# Minibinder design against human Protocadherin Fat 4

The target was a cadherin domain of human Protocadherin Fat 4.

Target sequence: YPVQYFAHIKENEPGGSYITTVSATDPDLGTNGTVKYSISAGDRSRFQVNAQSGVISTRMALDREEKTAYQLQIVATDGGNLQSPNQAIVTITVLDTQDNPPVF

Starting binder sequence: SNYYKRVFELSPNLSDEEAIEIALKYGQPGDIVKFVRKSKEDAEKARAVLAKYSDRFEFIDIGPFEPIPDWWVLIYRMKPQ

In silico complex, binder last:
């Protein structure tokens, strides 16, 4: 079943900045170490996923005036090359420094 | 396996208070909230801050963040208001 991930990152953070980590379980096999992650939909030029760990990070600094939010679909493939029927959906909100929630 | 799950993962680029405010503003009862920090010391400091919000956050776990060496993660569940 799909898992929804909600992440927030300040604009202008450098490429390689951490976004979130997705995790899938292979219900057909006990071979979690062979699960490989990939972005099946969304902006691959700005975001990347580590195929082994599921860590999602930026490829470049983001500009909130260009786009305020992104959505990625992440799929996992097991050692038998079967794609999970469920996808992870990752919503990434880009924060302005002035738009950050106030610190009290 | 038919469970629909929502996860907020608050990056170490946010201060503890910024991450908490985002979780309070957008989180729903039952949501899983993960606070990722770049050290054990930072995670322990964040846990102390989160203790002030125990009416809204149920502590689940603290431990090493397996995907990235030396990083730590706090896991909470959002409570109803």
């Amino acid at each position: 079943y799909p898992v929804q991930y909600f992440a927030h990152i300040k604009e202008n953070e450098p490429g390689g900045s951490y976004i979130t980590t997705v995790s899938a379980t292979d219900p057909d096999l006990g071979t979690n170490g062979t699960v490989k992650y990939s972005i099946s939909a969304g902006d691959r030029s700005r975001f990347q996923v580590n195929a082994q760990s599921g860590v999602i990070s930026t490829r470049m600094a983001l500009d909130r005036e260009e786009k305020t939010a992104y959505q990625l679909q992440i799929v996992a493939t097991d050692g038998g090359n079967l794609q999970s029927p469920n996808q992870a959906i990752v919503t990434i909100t880009v924060l302005d420094t002035q738009d950050n929630p106030p610190v009290f | 396996s038919n469970y629909y799950k929502r996860v907020f993962e608050l990056s170490p680029n946010l201060s503890d208070e910024e991450a908490i405010e985002i979780a309070l503003k957008y989180g729903q009862p039952g949501d899983i909230v993960k606070f990722v920090r770049k050290s054990k010391e930072d995670a322990e400091k964040a846990r102390a801050v989160l203790a002030k919000y125990s009416d809204r956050f149920e502590f689940i776990d603290i431990g090493p963040f397996e995907p990235i060496p030396d990083w730590w993660v706090l896991i909470y569940r959002m409570k109803p208001q």

All structures and binding effects described here are computed estimates that would need to be confirmed by experiment.

## Round 1: R6K/F8I/S11Y

The predicted affinity of the R6K/F8I/S11Y variant, set against the starting design, came out far behind. In the binder's first strand, R6 had rested on target F6, and F8 on target F6 and H8, while loop residue S11 had only grazed target H8 and Y18. The variant could not be placed reliably on the target, so the loss could not be traced to any one substitution. The starting design remained the template.

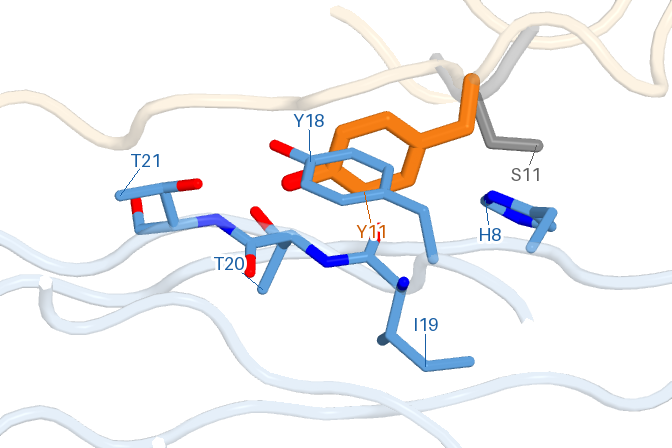
S11Y laid onto the earlier design's pose near target H8, Y18 and T20, with the old side chain gray, the new one orange and target residues blue. Throughout, dashed lines are the polar contacts of just the one model drawn; the text goes by what most predictions agree on, which may be fewer bonds.

## Round 2: R6L

R6L was a probable impairment to modelled binding. The long arginine side chain had lain against the ring of target F6, and with leucine no dependable bound structure emerged. A shorter, branched hydrophobic group apparently could not stand in for it. The template kept R6.

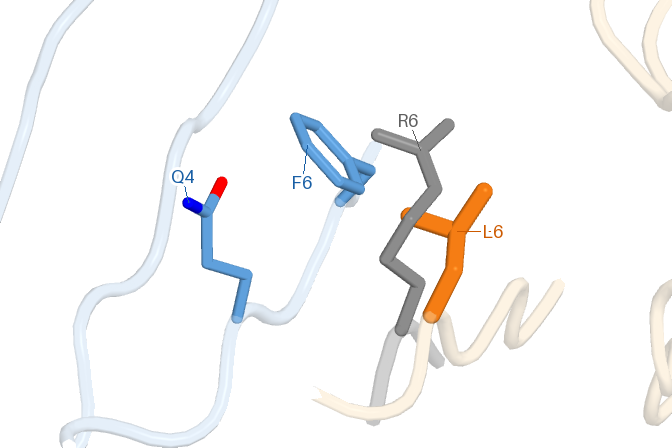
R6L beside target Q4 and F6.

## Round 3: V7I/S11P

Under V7I/S11P, predicted binding was essentially unaffected. Binder I7 kept the first strand's backbone hydrogen bonds to target Q4 and F6 and its contact with target Y5, and also reached target V3. Binder P11 and L10 settled against target H8. These gains may have been offset as binder N13 left target E13 and binder V36 left target Y18. The pair was not adopted.

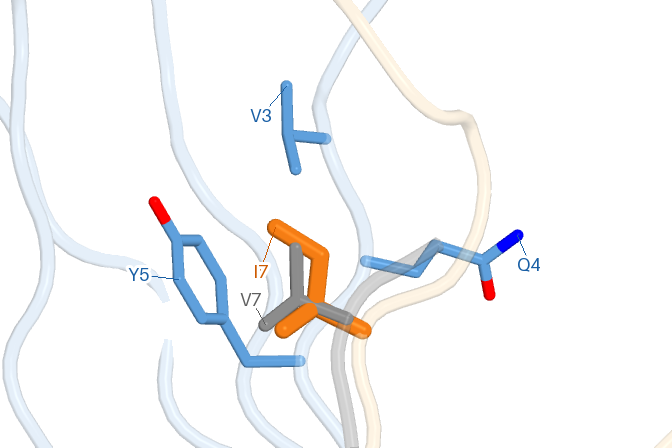
V7I beside target V3, Q4 and Y5.

## Round 4: F8I/E21R

Given F8I/E21R, binding was expected to improve. The substituted residues' own contacts did not explain this: binder I8 only brushed target F6 and H8, where phenylalanine had packed, and R21, in the first helix, scarcely reached target N100. Elsewhere, binder Y4 met target Y1 and binder N13 hydrogen-bonded to target E13, while binder E9 gained contact with target A7 and lost its bond to the target T21 backbone. Neither substitution could be credited alone, and both entered the template.

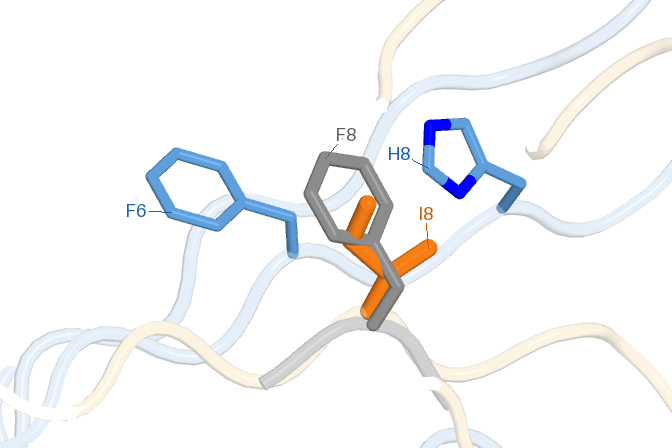
F8I beside target F6 and H8.

## Round 5: E9Y

The computed affinity of the E9Y variant fell behind the template's. From the first strand, the glutamate had hydrogen-bonded to target Y18 and T20. Tyrosine kept the backbone pairing with target F6, leaned on target Y5 and T20 and bonded to the target T21 backbone, but gave up both of those hydrogen bonds. Binder V7 also lost contact with target Y5. A carboxylate probably suited the two target hydroxyls better than a bulky ring, and E9 stayed.

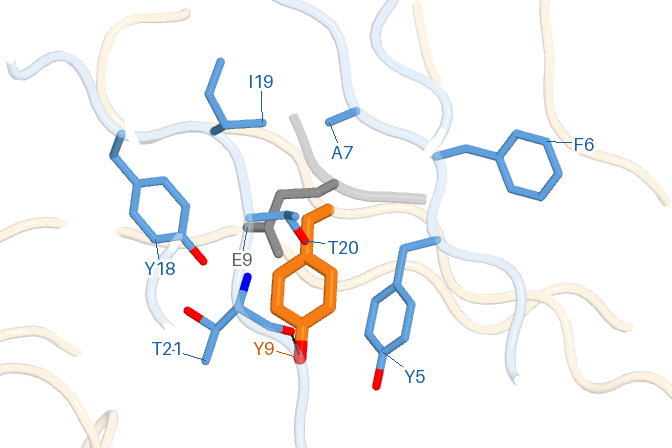
E9Y among target Y5, F6, Y18, T20 and T21.

## Round 6: L10I

L10I was a probable wash for predicted binding. The leucine, in the first strand, had only skimmed target H8, and isoleucine made no lasting contact. Binder I8 and I22 gained packing on target F6 and L95 respectively, while binder Y4 lost target Y1. Exchanging similarly sized aliphatic groups at so marginal a contact seemed to matter little, and the template was unchanged.

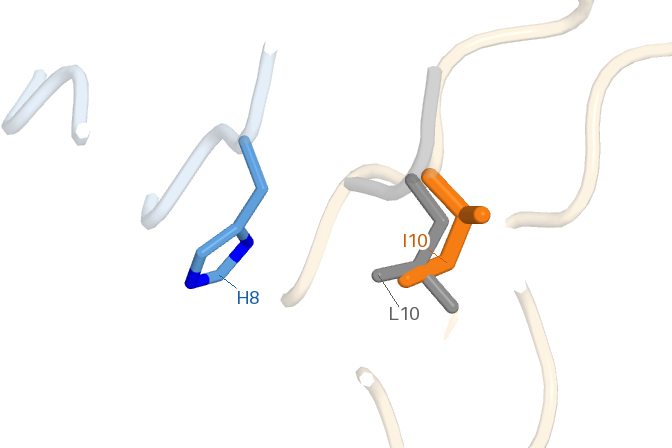
L10I beside target H8.

## Round 7: F65H

Under F65H, modelled binding was better. This binder loop residue had made a nonpolar contact with target Y18, whereas histidine hydrogen-bonded to both target Y18 and T21. Binder E9 lost its own bond to target Y18. A ring with polar nitrogens was plausibly the better partner for these hydroxyl-bearing residues. H65 joined the template.

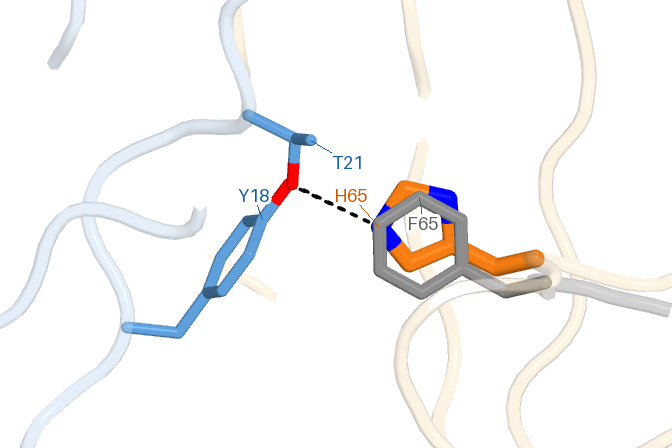
F65H beside target Y18 and T21.

## Round 8: Y4S

Given Y4S, expected binding was about the same. The tyrosine, in the binder's N-terminal loop, had covered target Y1 and P2, while serine made only glancing contact with these and target Q4. Packing on this end of the target therefore appeared to contribute little. The template retained Y4.

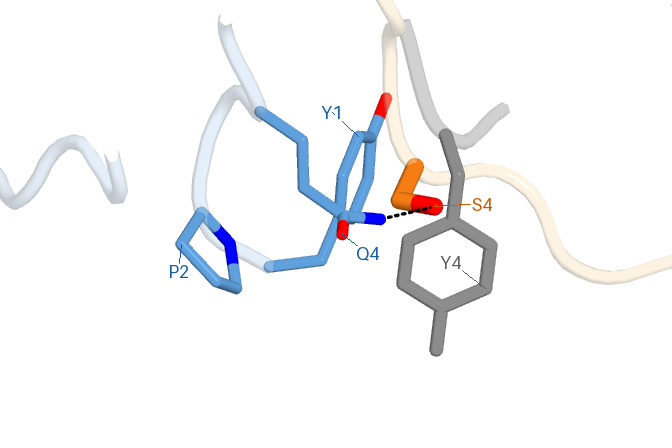
Y4S beside target Y1, P2 and Q4.

## Round 9: W71V

Set against the template, the W71V variant came out far behind in predicted affinity. The loop tryptophan had pressed against target Y18, and valine had no stable contact with the target. Target Y18 also lost its packing with binder P12 and its hydrogen bond with binder H65. The large indole probably helped organize several binder residues around this tyrosine, so removing it cost more than its own contact. W71 was kept.

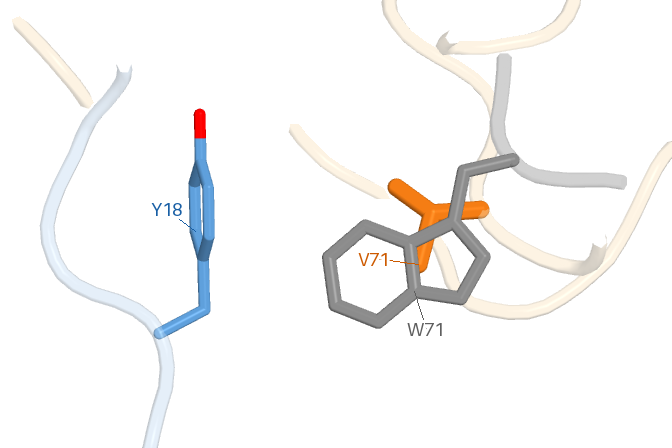
W71V beside target Y18.

## Round 10: V7W/N13K

V7W/N13K was predicted to impair binding severely. The contacts offered little explanation. Binder W7 preserved the backbone bonds to target Q4 and F6 and still touched target Y5, and in the loop after the first strand, K13 replaced asparagine's hydrogen bond and packing on target E13 with a salt bridge. Binder V36 drew away from target Y18. Tryptophan may have been too bulky for the paired strands, but its effect was not separated from lysine's. Both were discarded.

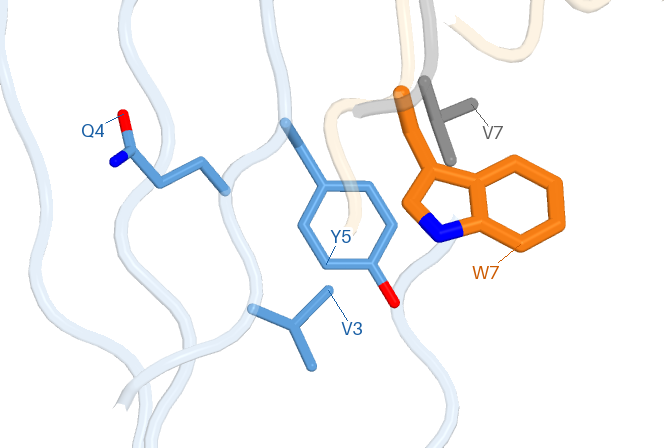
V7W beside target V3, Q4 and Y5.

## Round 11: Y4S/R21E

Under Y4S/R21E, computed binding hardly moved. Binder S4 traded packing on target Y1 and P2 for a hydrogen bond to target Q4, and binder position 21 stayed at the fringe of the target's C-terminal segment with either charge. Since Y4S alone had also been neutral, R21 seemed to add little in this background. The template kept Y4 and R21.

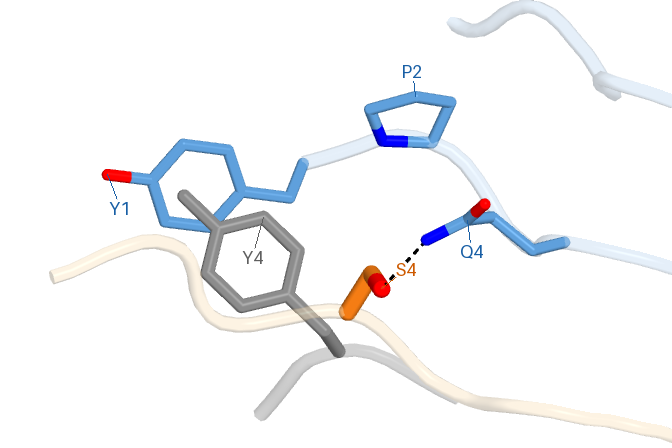
Y4S with target Y1, P2 and Q4.

## Round 12: L10F

Given L10F, stronger binding was expected. Phenylalanine packed against target H8, which leucine had hardly reached. The backbones of binder E9 and S11 gained hydrogen bonds to target H8, and E9 recovered its bond to target Y18, although binder E9 and Y26 lost packing on target A7 and H8 respectively. Unlike isoleucine, the aromatic ring seemed able to engage the histidine and help extend the strand pairing. F10 entered the template.

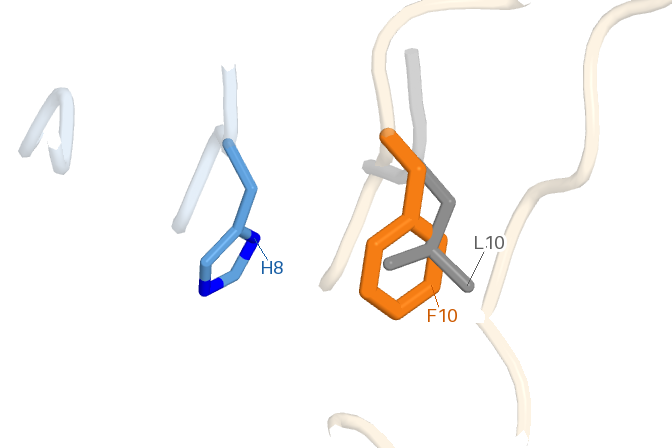
L10F beside target H8.

## Round 13: L14Q

The modelled affinity of the L14Q variant trailed the template's by a wide margin. The loop leucine had sat against target K10 and L95, whose side chains offer a hydrocarbon surface. Glutamine turned instead to target H8, touching it and bonding to its backbone, and the backbone bonds from binder E9 and S11 to that residue disappeared. The amide probably both sacrificed a hydrophobic contact and competed with the strand pairing. L14 stayed.

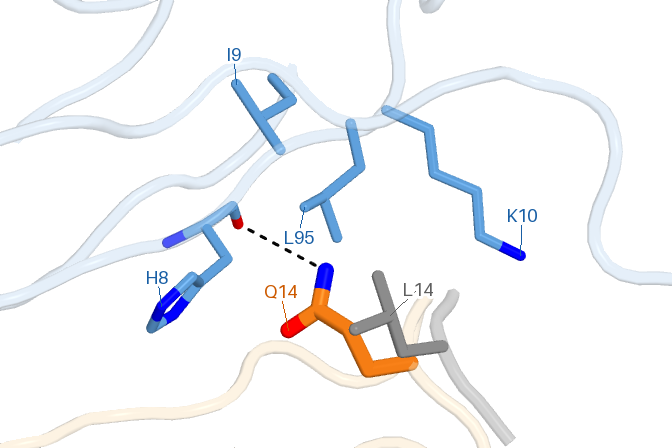
L14Q among target H8, I9, K10 and L95.

## Round 14: V7I/I8F/N13L

V7I/I8F/N13L was a probable improvement in computed binding. Binder I7 added contact with target V3, the restored F8 spanned target F6 and H8, and L13 lay against target E13 without asparagine's hydrogen bond. Binder S11 and L14 gained packing on target Y18 and H8 respectively. Binder E9 lost its backbone bonds to target H8 and its packing on target Y18, but regained the bond to the target T21 backbone.

Broader nonpolar contact may have outweighed the lost hydrogen bonds, though no single substitution could take the credit. All three passed into the template.

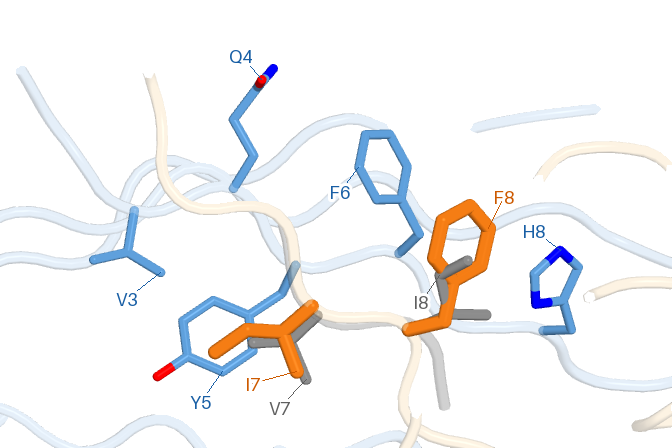
V7I and I8F along target V3, Q4, Y5, F6 and H8.

## Round 15: L13Y/E18R

Under L13Y/E18R, predicted binding was worse. Binder E18, in the first helix, had formed a salt bridge with target K10, despite lying near the like-charged target D99. Arginine instead paired with target D96 and D99, touched target L95 and bonded to the nearby backbone. Binder Y13 gave up packing on target E13 and made a backbone hydrogen bond to target K10. The new contacts did not account for the decline, which may have reflected the loss of either original interaction. Neither substitution was kept.

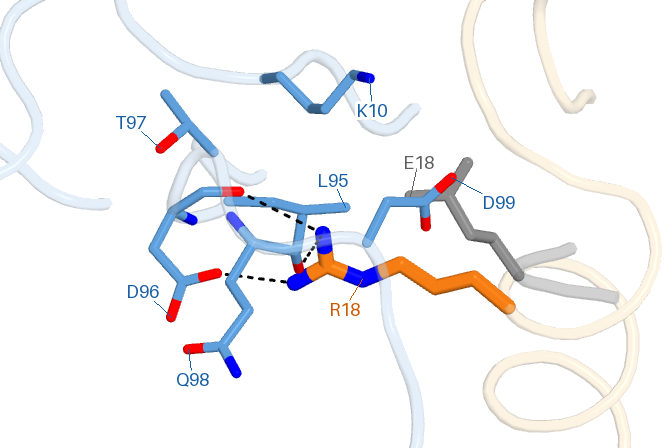
E18R among target K10, L95, D96 and D99.

## Round 16: H65L

Given H65L, binding was expected to diminish. Leucine rested on target Y18, much as the original phenylalanine had, but could not make histidine's hydrogen bonds to target Y18 and T21. Binder F8 also lost target H8, and new packing by binder R6, V36 and P67 did not compensate. Together with round 7, this suggested that the site rewarded hydrogen bonding over purely nonpolar contact. The template kept H65.

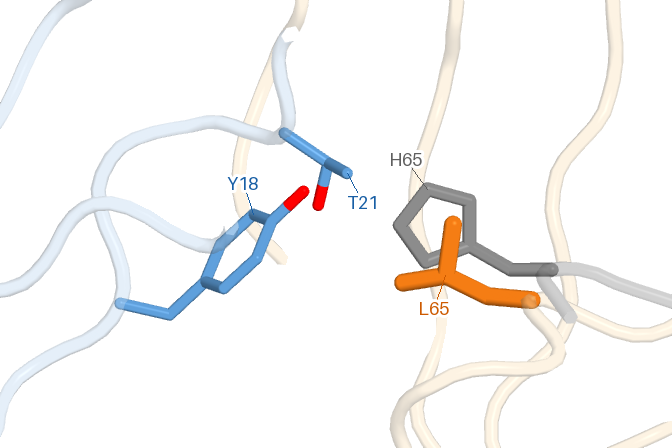
H65L beside target Y18 and T21.

## Round 17: Y3L/E18Y/V36F

The predicted affinity of the Y3L/E18Y/V36F variant came out far behind the template's. Binder loop position 3 remained barely in reach of target Y1. Binder Y18 exchanged the salt bridge to target K10 for packing on target L95, P101 and P102. In the second strand, binder F36 moved onto target Y18, while binder S11 lost that residue and binder I68 lost target V55. The missing salt bridge and crowding around target Y18 were both possible causes. The variant was dropped.

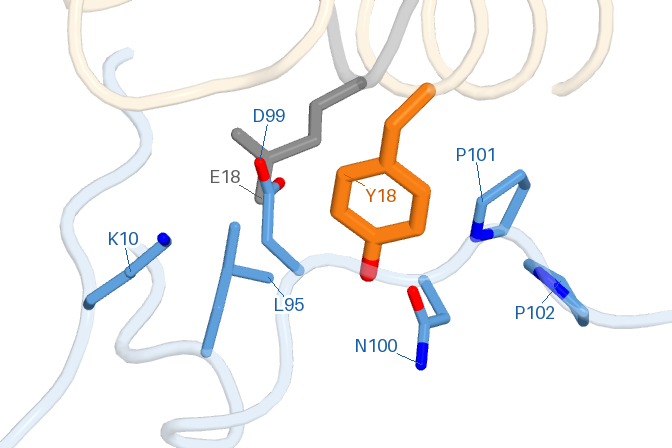
E18Y among target K10, L95, P101 and P102.

## Final design

The best design was the template from round 14, which differed from the start by V7I/L10F/N13L/E21R/F65H. Its predicted binding was far better than the starting design's, and its interface was modelled with confidence.

Final binder sequence: SNYYKRIFEFSPLLSDEEAIRIALKYGQPGDIVKFVRKSKEDAEKARAVLAKYSDRFEFIDIGPHEPIPDWWVLIYRMKPQ

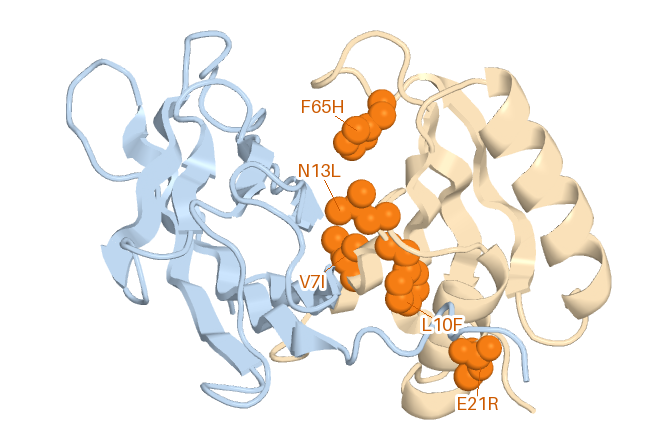
The final complex, with the target pale blue, the binder pale orange and the side chains that differ from the start as orange spheres.

## What the target wants from a binder

The predictions favored a binder strand whose backbone, at positions 5, 7 and 9, paired with target Q4 and F6. Along it, they favored arginine at 6 against target F6, valine or isoleucine at 7 against target Y5, glutamate at 9 for the hydroxyls of target Y18 and T20, and phenylalanine at 10 against target H8. Phenylalanine and isoleucine at binder position 8 each appeared in an improved combination, and positions 4 and 21 seemed tolerant.

Outside the strand, the predictions favored a large aromatic at binder position 71 on target Y18, a hydrogen-bonding histidine at 65 for target Y18 and T21, and a hydrophobic residue at 14 near target L95. Glutamate at binder position 18, paired with target K10, looked worth keeping, although it was only replaced alongside other substitutions.

The clearest things to avoid in the binder were shrinking W71 and making L14 polar, followed by tyrosine at 9 and leucine at 6 or 65. Bulky aromatics at 7, 11 and 36 also warranted caution, though each was seen only within a combination predicted to bind far worse.